# Side-chain changes in a minibinder against YdfH

The target was the putative HTH-type transcriptional regulator YdfH from Syntrophus.

Target sequence: MIKSKVTLKKNSYVPFRNQIYEKLKDKILSNALAPGTIVTENELAQMFGTSRTPIREAIRHLQSEGLIEVIPKRGMLISRINPGELEKINELREIIHCHAIAKGILNITQADLNRIEKILEKAEGLLKSKDNAAKLAPLSIQFHQCILKMAGNDLFLTVDQYIGTQIKRYMVDLFSFEEGARTSWRHHREVVEAIKQQDAKLACQKMQEHIRWGTSFIRDHISV

Starting minibinder: DDDDDDDDDDDEEFKEERRKKHLKVIEALKQILKDTQKEIEAEEKKASSSDGGDFNPDYYEDLKKLYAALFEFLQQALEQLAQ

Co-folded model of the target and the binder:
Amino acid sequence: MIKSKVTLKKNSYVPFRNQIYEKLKDKILSNALAPGTIVTENELAQMFGTSRTPIREAIRHLQSEGLIEVIPKRGMLISRINPGELEKINELREIIHCHAIAKGILNITQADLNRIEKILEKAEGLLKSKDNAAKLAPLSIQFHQCILKMAGNDLFLTVDQYIGTQIKRYMVDLFSFEEGARTSWRHHREVVEAIKQQDAKLACQKMQEHIRWGTSFIRDHISV
Amino acid sequence: DDDDDDDDDDDEEFKEERRKKHLKVIEALKQILKDTQKEIEAEEKKASSSDGGDFNPDYYEDLKKLYAALFEFLQQALEQLAQ
Repeated sequence: MIKSKVTLKKNSYVPFRNQIYEKLKDKILSNALAPGTIVTENELAQMFGTSRTPIREAIRHLQSEGLIEVIPKRGMLISRINPGELEKINELREIIHCHAIAKGILNITQADLNRIEKILEKAEGLLKSKDNAAKLAPLSIQFHQCILKMAGNDLFLTVDQYIGTQIKRYMVDLFSFEEGARTSWRHHREVVEAIKQQDAKLACQKMQEHIRWGTSFIRDHISV
Repeated sequence: DDDDDDDDDDDEEFKEERRKKHLKVIEALKQILKDTQKEIEAEEKKASSSDGGDFNPDYYEDLKKLYAALFEFLQQALEQLAQ
């Protein structure tokens, strides 16, 4: 059963349903509500200390994003990543990342590289302990955003943010496996080392291998 | 603890916020496609120059792949907006 309660801010300019939506989304994306978990409207209303109406509105929004699935007479299932949808998203990610690398590798600054290096060092330090998926996922998002910024066009970040809900789920699931986390961050290091060498072709190849490996890993380790 | 009196206003606010985010990504895709087309044309101009020395065939192929992928994603986003 759900043991923690969540406090809503009544005097916030953010409506109740938006607060519920954001907090539920955060619990799903952090695996505090794990994929495959079934919850009911009554359990959620109890968790948030509210009536069922703002719960149902938040549920509809989460359902439209593919984060939950209504199971008749059972409740709401916290969805797993759809492998086919992930594959399509990751194909786009390969292409936009390789474009950003190719466009920006000659112009990347030492300050940019230092920022990326700090992200890598923090993540590599976290790999020494267990149960770190929720901490590693934001760092992976930051890493990929730094690469996309190499394109010199912030509109690529807008595209990345639009697909970001599914990417966050993917990364948290991936990093819940020790092998998934270690291999992913080794790949990140390999990409950055190729960028430091000013080798756009190698950096792109390493990025493609990294993204494709992640798709295959999830398919092999997470049942539908 | 009756929840009847703000359902319609909350639902319309969710729909409008989602629509704004969806339109934002569509406008971003359209602009990236325009920029990519200009880069493709610039590479084609380099390829047709008398010395051809600045043309990068690998980058040119990557630009064409980028355009095709973003165009397809734009079509998917437009279909979702229509729903």

Every structure and binding outcome described here was computed, and none was measured.

(1) The first variant applied A28R/L29Y to the starting design, the initial template. In binder helix 1, A28 lay against target L155 and T158, and L29 against V159. Predicted affinity was far lower, and no reliable binding arrangement emerged. The larger side chains probably crowded this surface, though their effects were not separated.

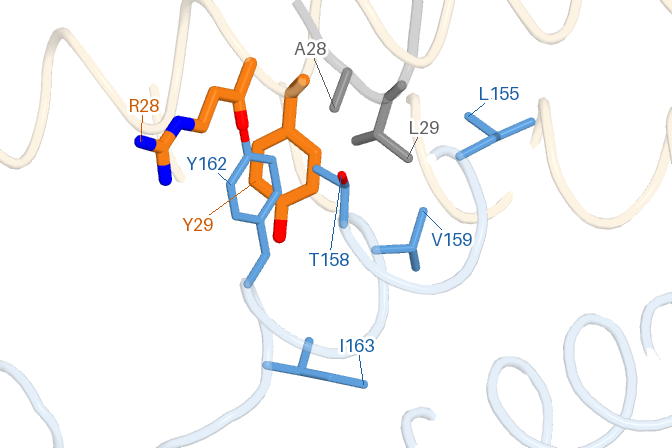
A28R/L29Y, with old side chains gray, new ones orange, and target L155, T158, V159, Y162 and I163 blue. Only one of the repeated predictions is pictured each time, with dashes for its possible hydrogen bonds; the discussion ignores those that don't recur across predictions.

(2) H22D/Q80K changed a residue in each helix; both had hydrogen-bonded to target Y162, and H22 also rested against it. Predicted affinity was higher, and this variant became the template. D22 kept both interactions, whereas K80 only grazed Y162. These contacts did not explain the gain.

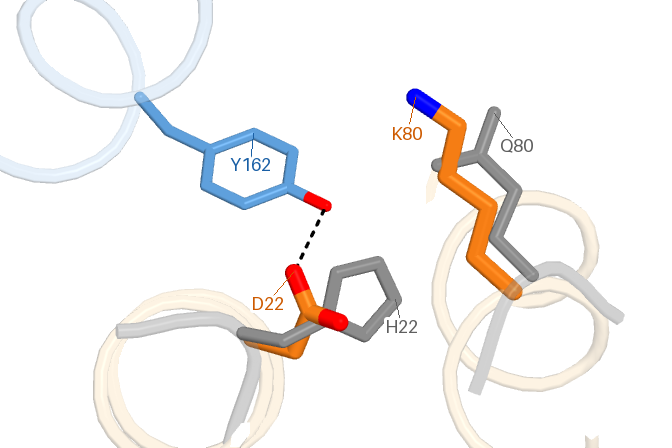
H22D/Q80K beside target Y162.

(3) L66V shortened a helix 2 leucine nestled among target I95, I96, H99 and F156. The result was a much lower predicted affinity. V66 reached only I95 and H99, and binder D22 lost its packing against Y162. Valine was probably too short to fill this largely hydrophobic site.

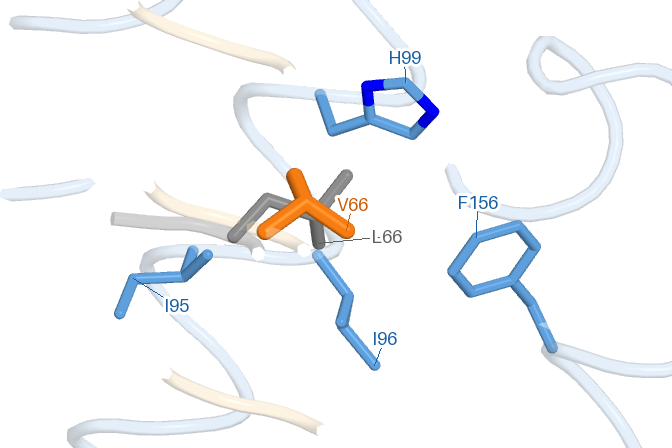
L66V with target I95, I96, H99 and F156.

(4) L66F/A69V enlarged the same leucine and an alanine that touched target I95. Predicted affinity was lower. F66 retained the leucine's partners and V69 added target E91, but the binder shifted. Although binder E13 gained a salt bridge to target R17 and binder A77 met Y162, D22 parted from target Y162 and V25 from V159. The added bulk may have displaced the helices.

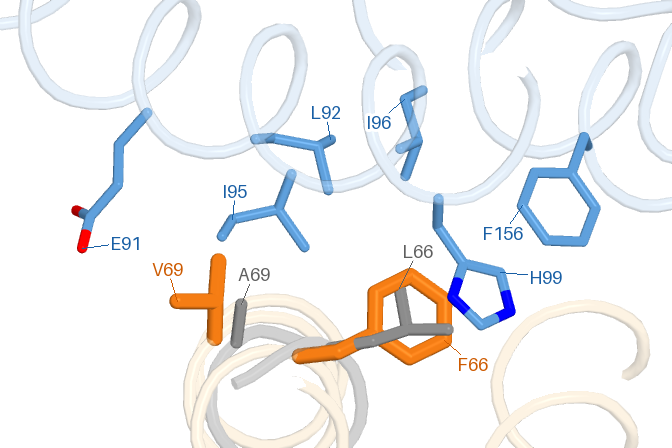
L66F/A69V among target E91, L92, I95, I96, H99 and F156.

(5) D8N/A28T altered an aspartate with no stable partner and the alanine facing target L155 and T158. This variant had lower predicted affinity than the template. N8 remained unengaged and T28 kept the same neighbors, so the contacts offered no clear explanation, although a branched residue may fit less comfortably at position 28.

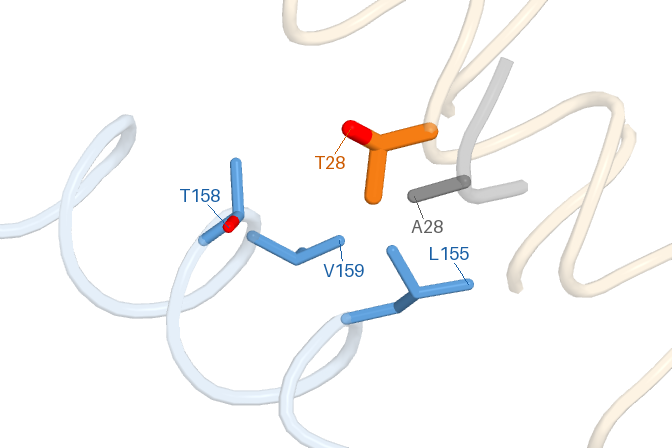
A28T near target L155, T158 and V159.

(6) F73L replaced a helix 2 ring that contacted target L92, V159, Y162 and I163. Predicted affinity was essentially unchanged, and F73 was retained. L73 kept all these partners except V159, while binder D22 lost Y162 and V25 lost V159. A large aliphatic side chain apparently could stand in for the ring.

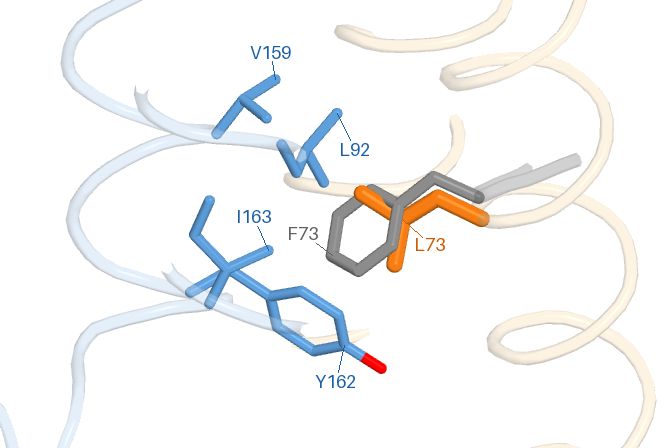
F73L with target L92, V159, Y162 and I163.

(7) R18Y/L70Y replaced an arginine without lasting contacts and a leucine that brushed target L92, I96 and F156. Predicted affinity fell sharply. Y18 met target E65, and Y70 pressed against L92, I96, F156 and V159. The binder moved, however, losing the packing of D22, V25 and L66 against target Y162, V159 and F156, respectively. The new contacts seemingly came at the expense of established ones.

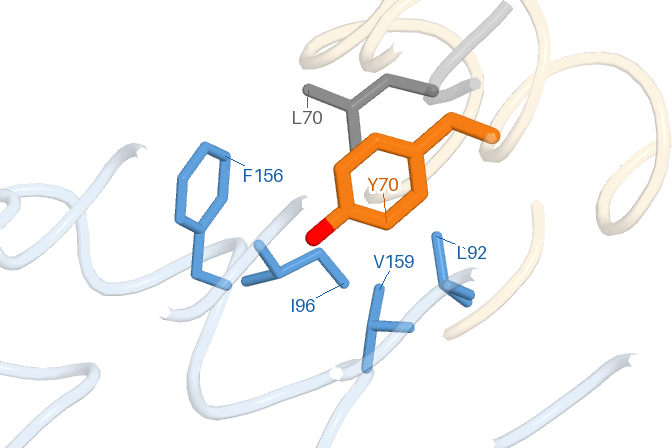
L70Y facing target L92, I96, F156 and V159.

(8) D10V changed an aspartate in the binder's acidic N-terminal stretch that had no regular partner. With predicted affinity about the same, the template stayed. V10 only skimmed target E57, which suggested a peripheral position.

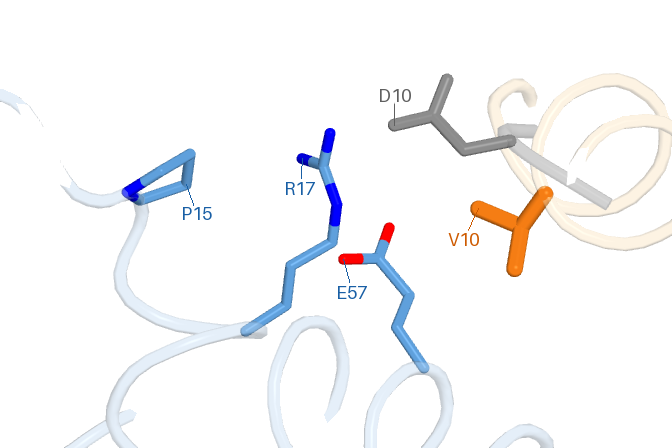
D10V with target P15, R17 and E57.

(9) D62I replaced a helix 2 aspartate that likewise lacked a regular partner. The variant had higher predicted affinity and became the template, now carrying H22D/D62I/Q80K. I62 lay against target H99, one helical turn from binder L66. Exchanging a carboxylate for a nonpolar side chain probably extended the hydrophobic interface.

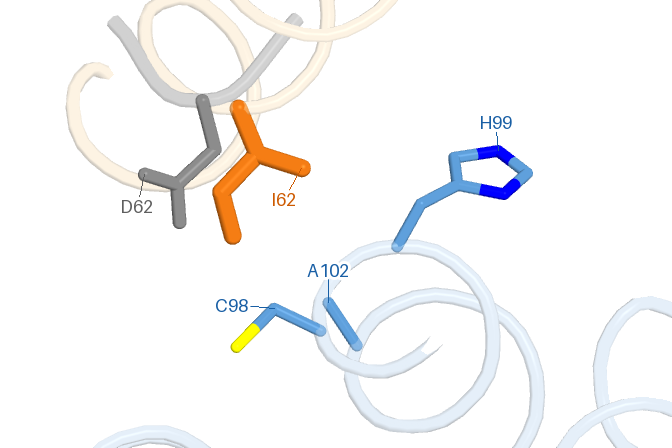
D62I beside target C98, H99 and A102.

(10) I32E/E39Y changed two helix 1 residues: I32, which rested on target L155 and F156, and E39, which formed a salt bridge with target K103. Predicted affinity was much lower, and the binder could not be placed reliably. A charge on the hydrophobic patch, loss of the salt bridge, or both could have been responsible.

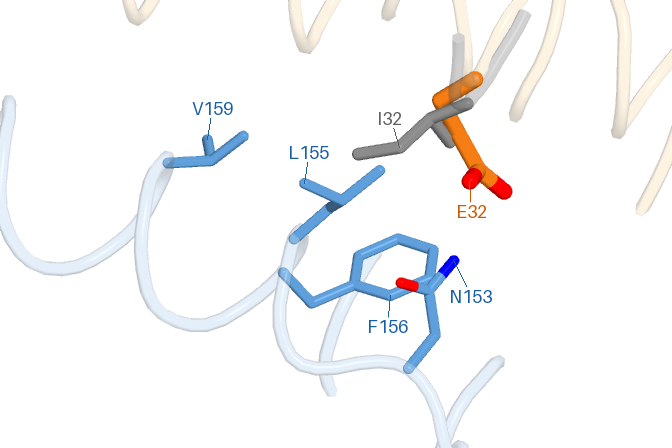
I32E, overlaid on the template's pose, with target N153, L155, F156 and V159.

(11) I32T/L66I altered two residues that shared target F156, with I32 also touching L155, and L66 touching I95, I96 and H99. A large drop in predicted affinity followed, with no dependable model of the complex. Threonine is smaller and more polar than isoleucine, and isoleucine branches nearer the backbone than leucine, so either change might have spoiled the fit.

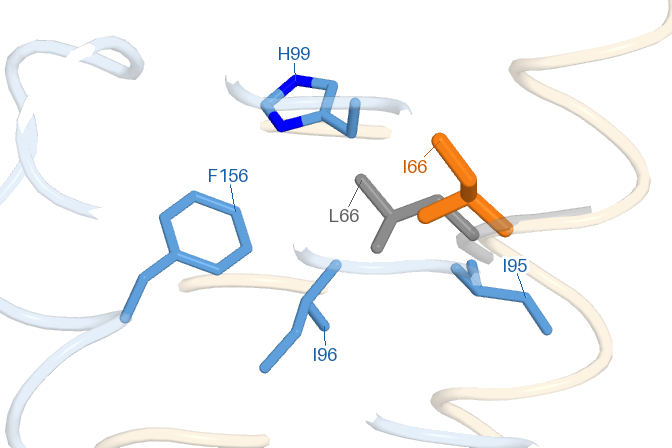
L66I, overlaid on the template's pose, with target I95, I96, H99 and F156.

(12) A69I enlarged the helix 2 alanine next to target I95. Predicted affinity hardly moved, and the change was not kept. I69 contacted target E91, L92 and I95 in a shifted complex. Binder F14 and K65 reached target N18 and I95, respectively, and binder D58 formed a salt bridge with K201. Binder D22 lost Y162 and V25 lost V159, so gains and losses may have cancelled.

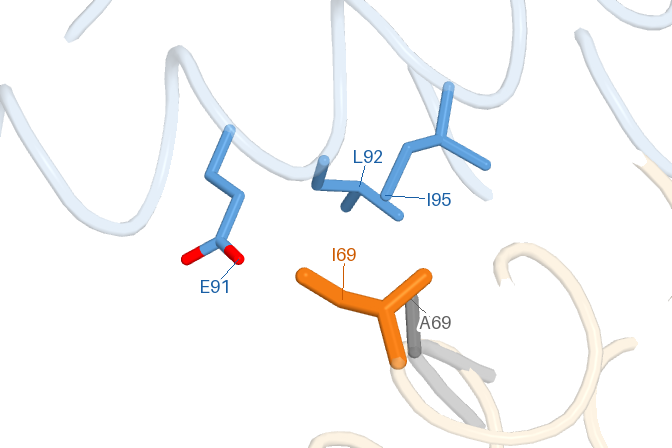
A69I with target E91, L92 and I95, the template overlaid on the new pose.

(13) D10G/I62V changed the unengaged D10 and the isoleucine resting on target H99. Predicted affinity was comparable, leaving the template in place. G10 lightly touched target R17 and E57, V62 contacted H99 and A102, and binder F73 lost I163. A smaller nonpolar residue appeared sufficient at position 62.

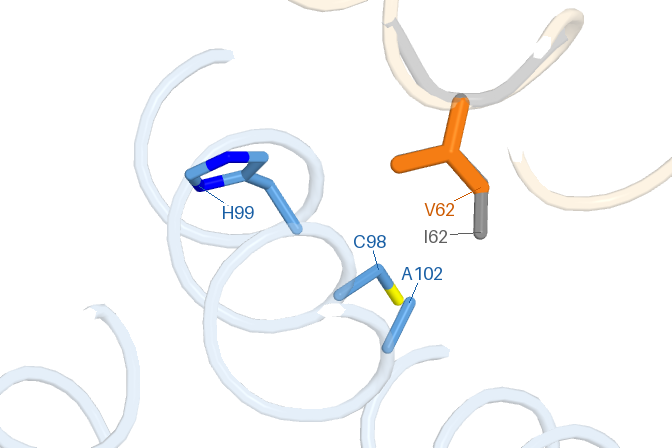
I62V with target C98, H99 and A102, the template overlaid on the new pose.

(14) D6Y/L66F replaced an aspartate without stable contacts and the leucine among target I95, I96, H99 and F156. Predicted affinity was far lower. Y6 found no partner and F66 kept the leucine's, while binder I62 gained target A102 and L70 gained I96. The contacts did not account for the decline. A poorly fitting ring would be consistent with variant 4, but L66F was never tested alone.

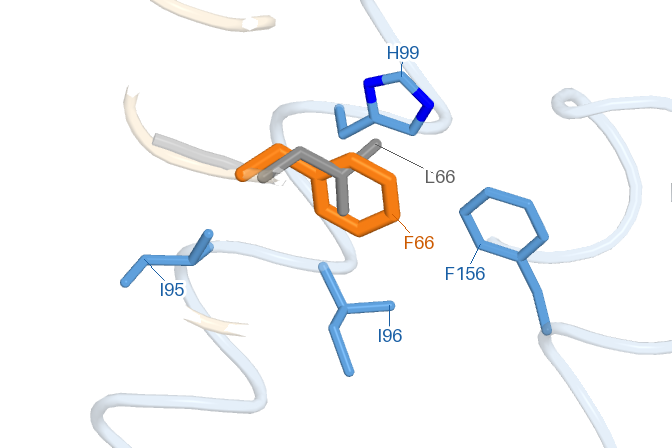
L66F with target I95, I96, H99 and F156, the template overlaid on the new pose.

(15) D10V/K21E combined a change at the unengaged D10 with charge reversal of a helix 1 lysine that grazed target Y162. Predicted affinity stayed level, and neither change was adopted. V10 had no lasting contact, E21 still only grazed Y162, and binder D58 gained a salt bridge to target K201. Charge at the two changed positions seemed to matter little.

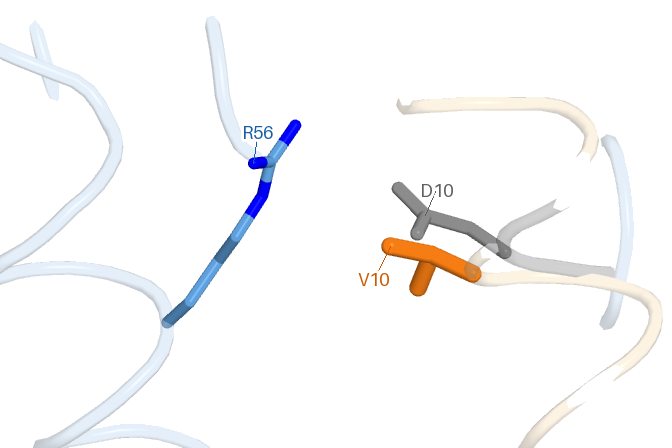
D10V with target R56, the template overlaid on the new pose.

(16) V25N/E39S replaced the valine lying against target V159 and Y162 and the glutamate paired with K103. Predicted affinity dropped steeply, and no convincing complex was obtained. A polar amide probably suited that hydrophobic surface poorly, although removal of the salt bridge may also have contributed.

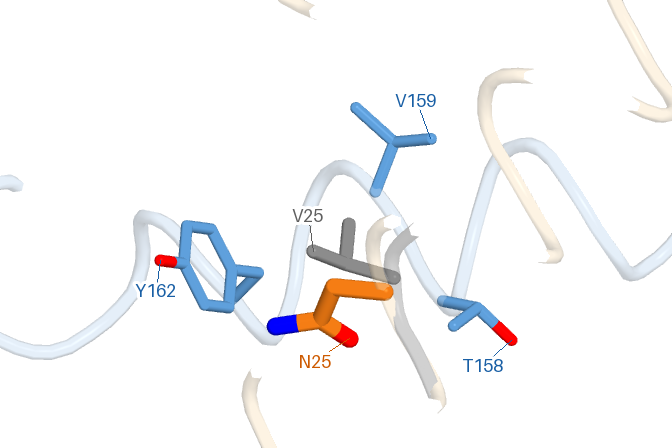
V25N, overlaid on the template's pose, with target T158, V159 and Y162.

(17) F14W enlarged a helix 1 residue with no persistent target contact. Predicted affinity was similar, so the template was kept. W14 lay against target R17, N18, Y21 and H61, and binder E13 formed a salt bridge with R17. Binder D10 also approached the like-charged target E57, which may have offset these gains.

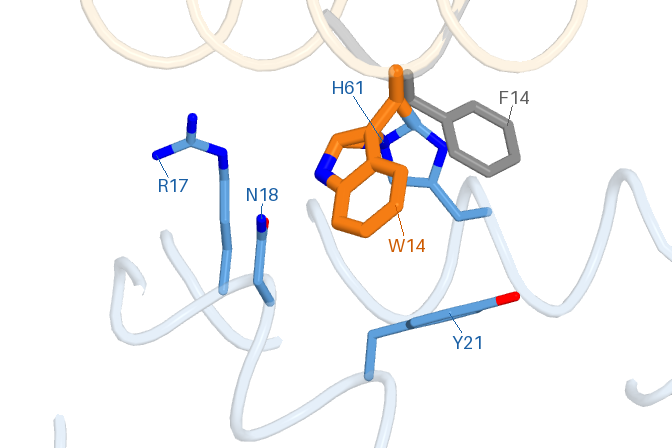
F14W with target R17, N18, Y21 and H61, the template overlaid on the new pose.

The best design overall was variant 9, H22D/D62I/Q80K, with a confidently modelled interface and higher predicted affinity than the starting minibinder.

Final sequence: DDDDDDDDDDDEEFKEERRKKDLKVIEALKQILKDTQKEIEAEEKKASSSDGGDFNPDYYEILKKLYAALFEFLQQALEKLAQ

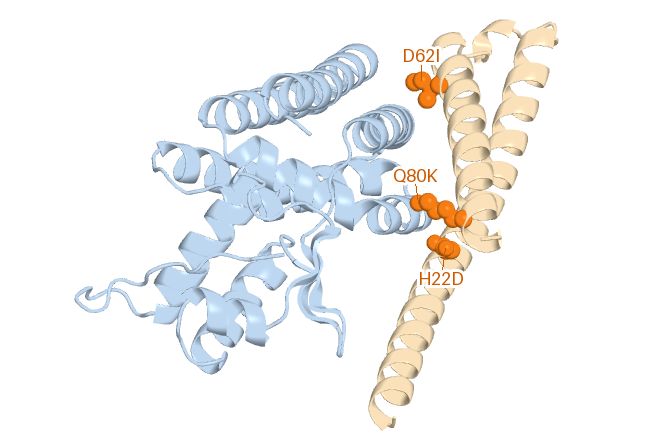
The final complex, with the target pale blue, the binder pale orange and side chains differing from the start as orange spheres.

The predictions favored a closely fitting, largely nonpolar face across both binder helices. On helix 1, V25, A28, L29 and I32 covered target L155, F156, T158, V159 and Y162, flanked by binder K24 and Q31. Binder D22 hydrogen-bonded to target Y162, and E39 paired with target K103. D22 was favored together with K80, and neither they nor E39 were tested separately.

On helix 2, the predictions favored isoleucine or valine at position 62 against target H99, and leucine at 66 among I95, I96, H99 and F156. Position 69 accepted alanine or isoleucine beside target I95, and position 73 accepted phenylalanine or leucine against L92, Y162 and I163. Mostly on the evidence of paired changes, the predictions argued against polar residues at binder positions 25 and 32, extra bulk at 28, 29 and 70, and reshaping L66. Added contacts at binder positions 10 and 14 brought no predicted benefit.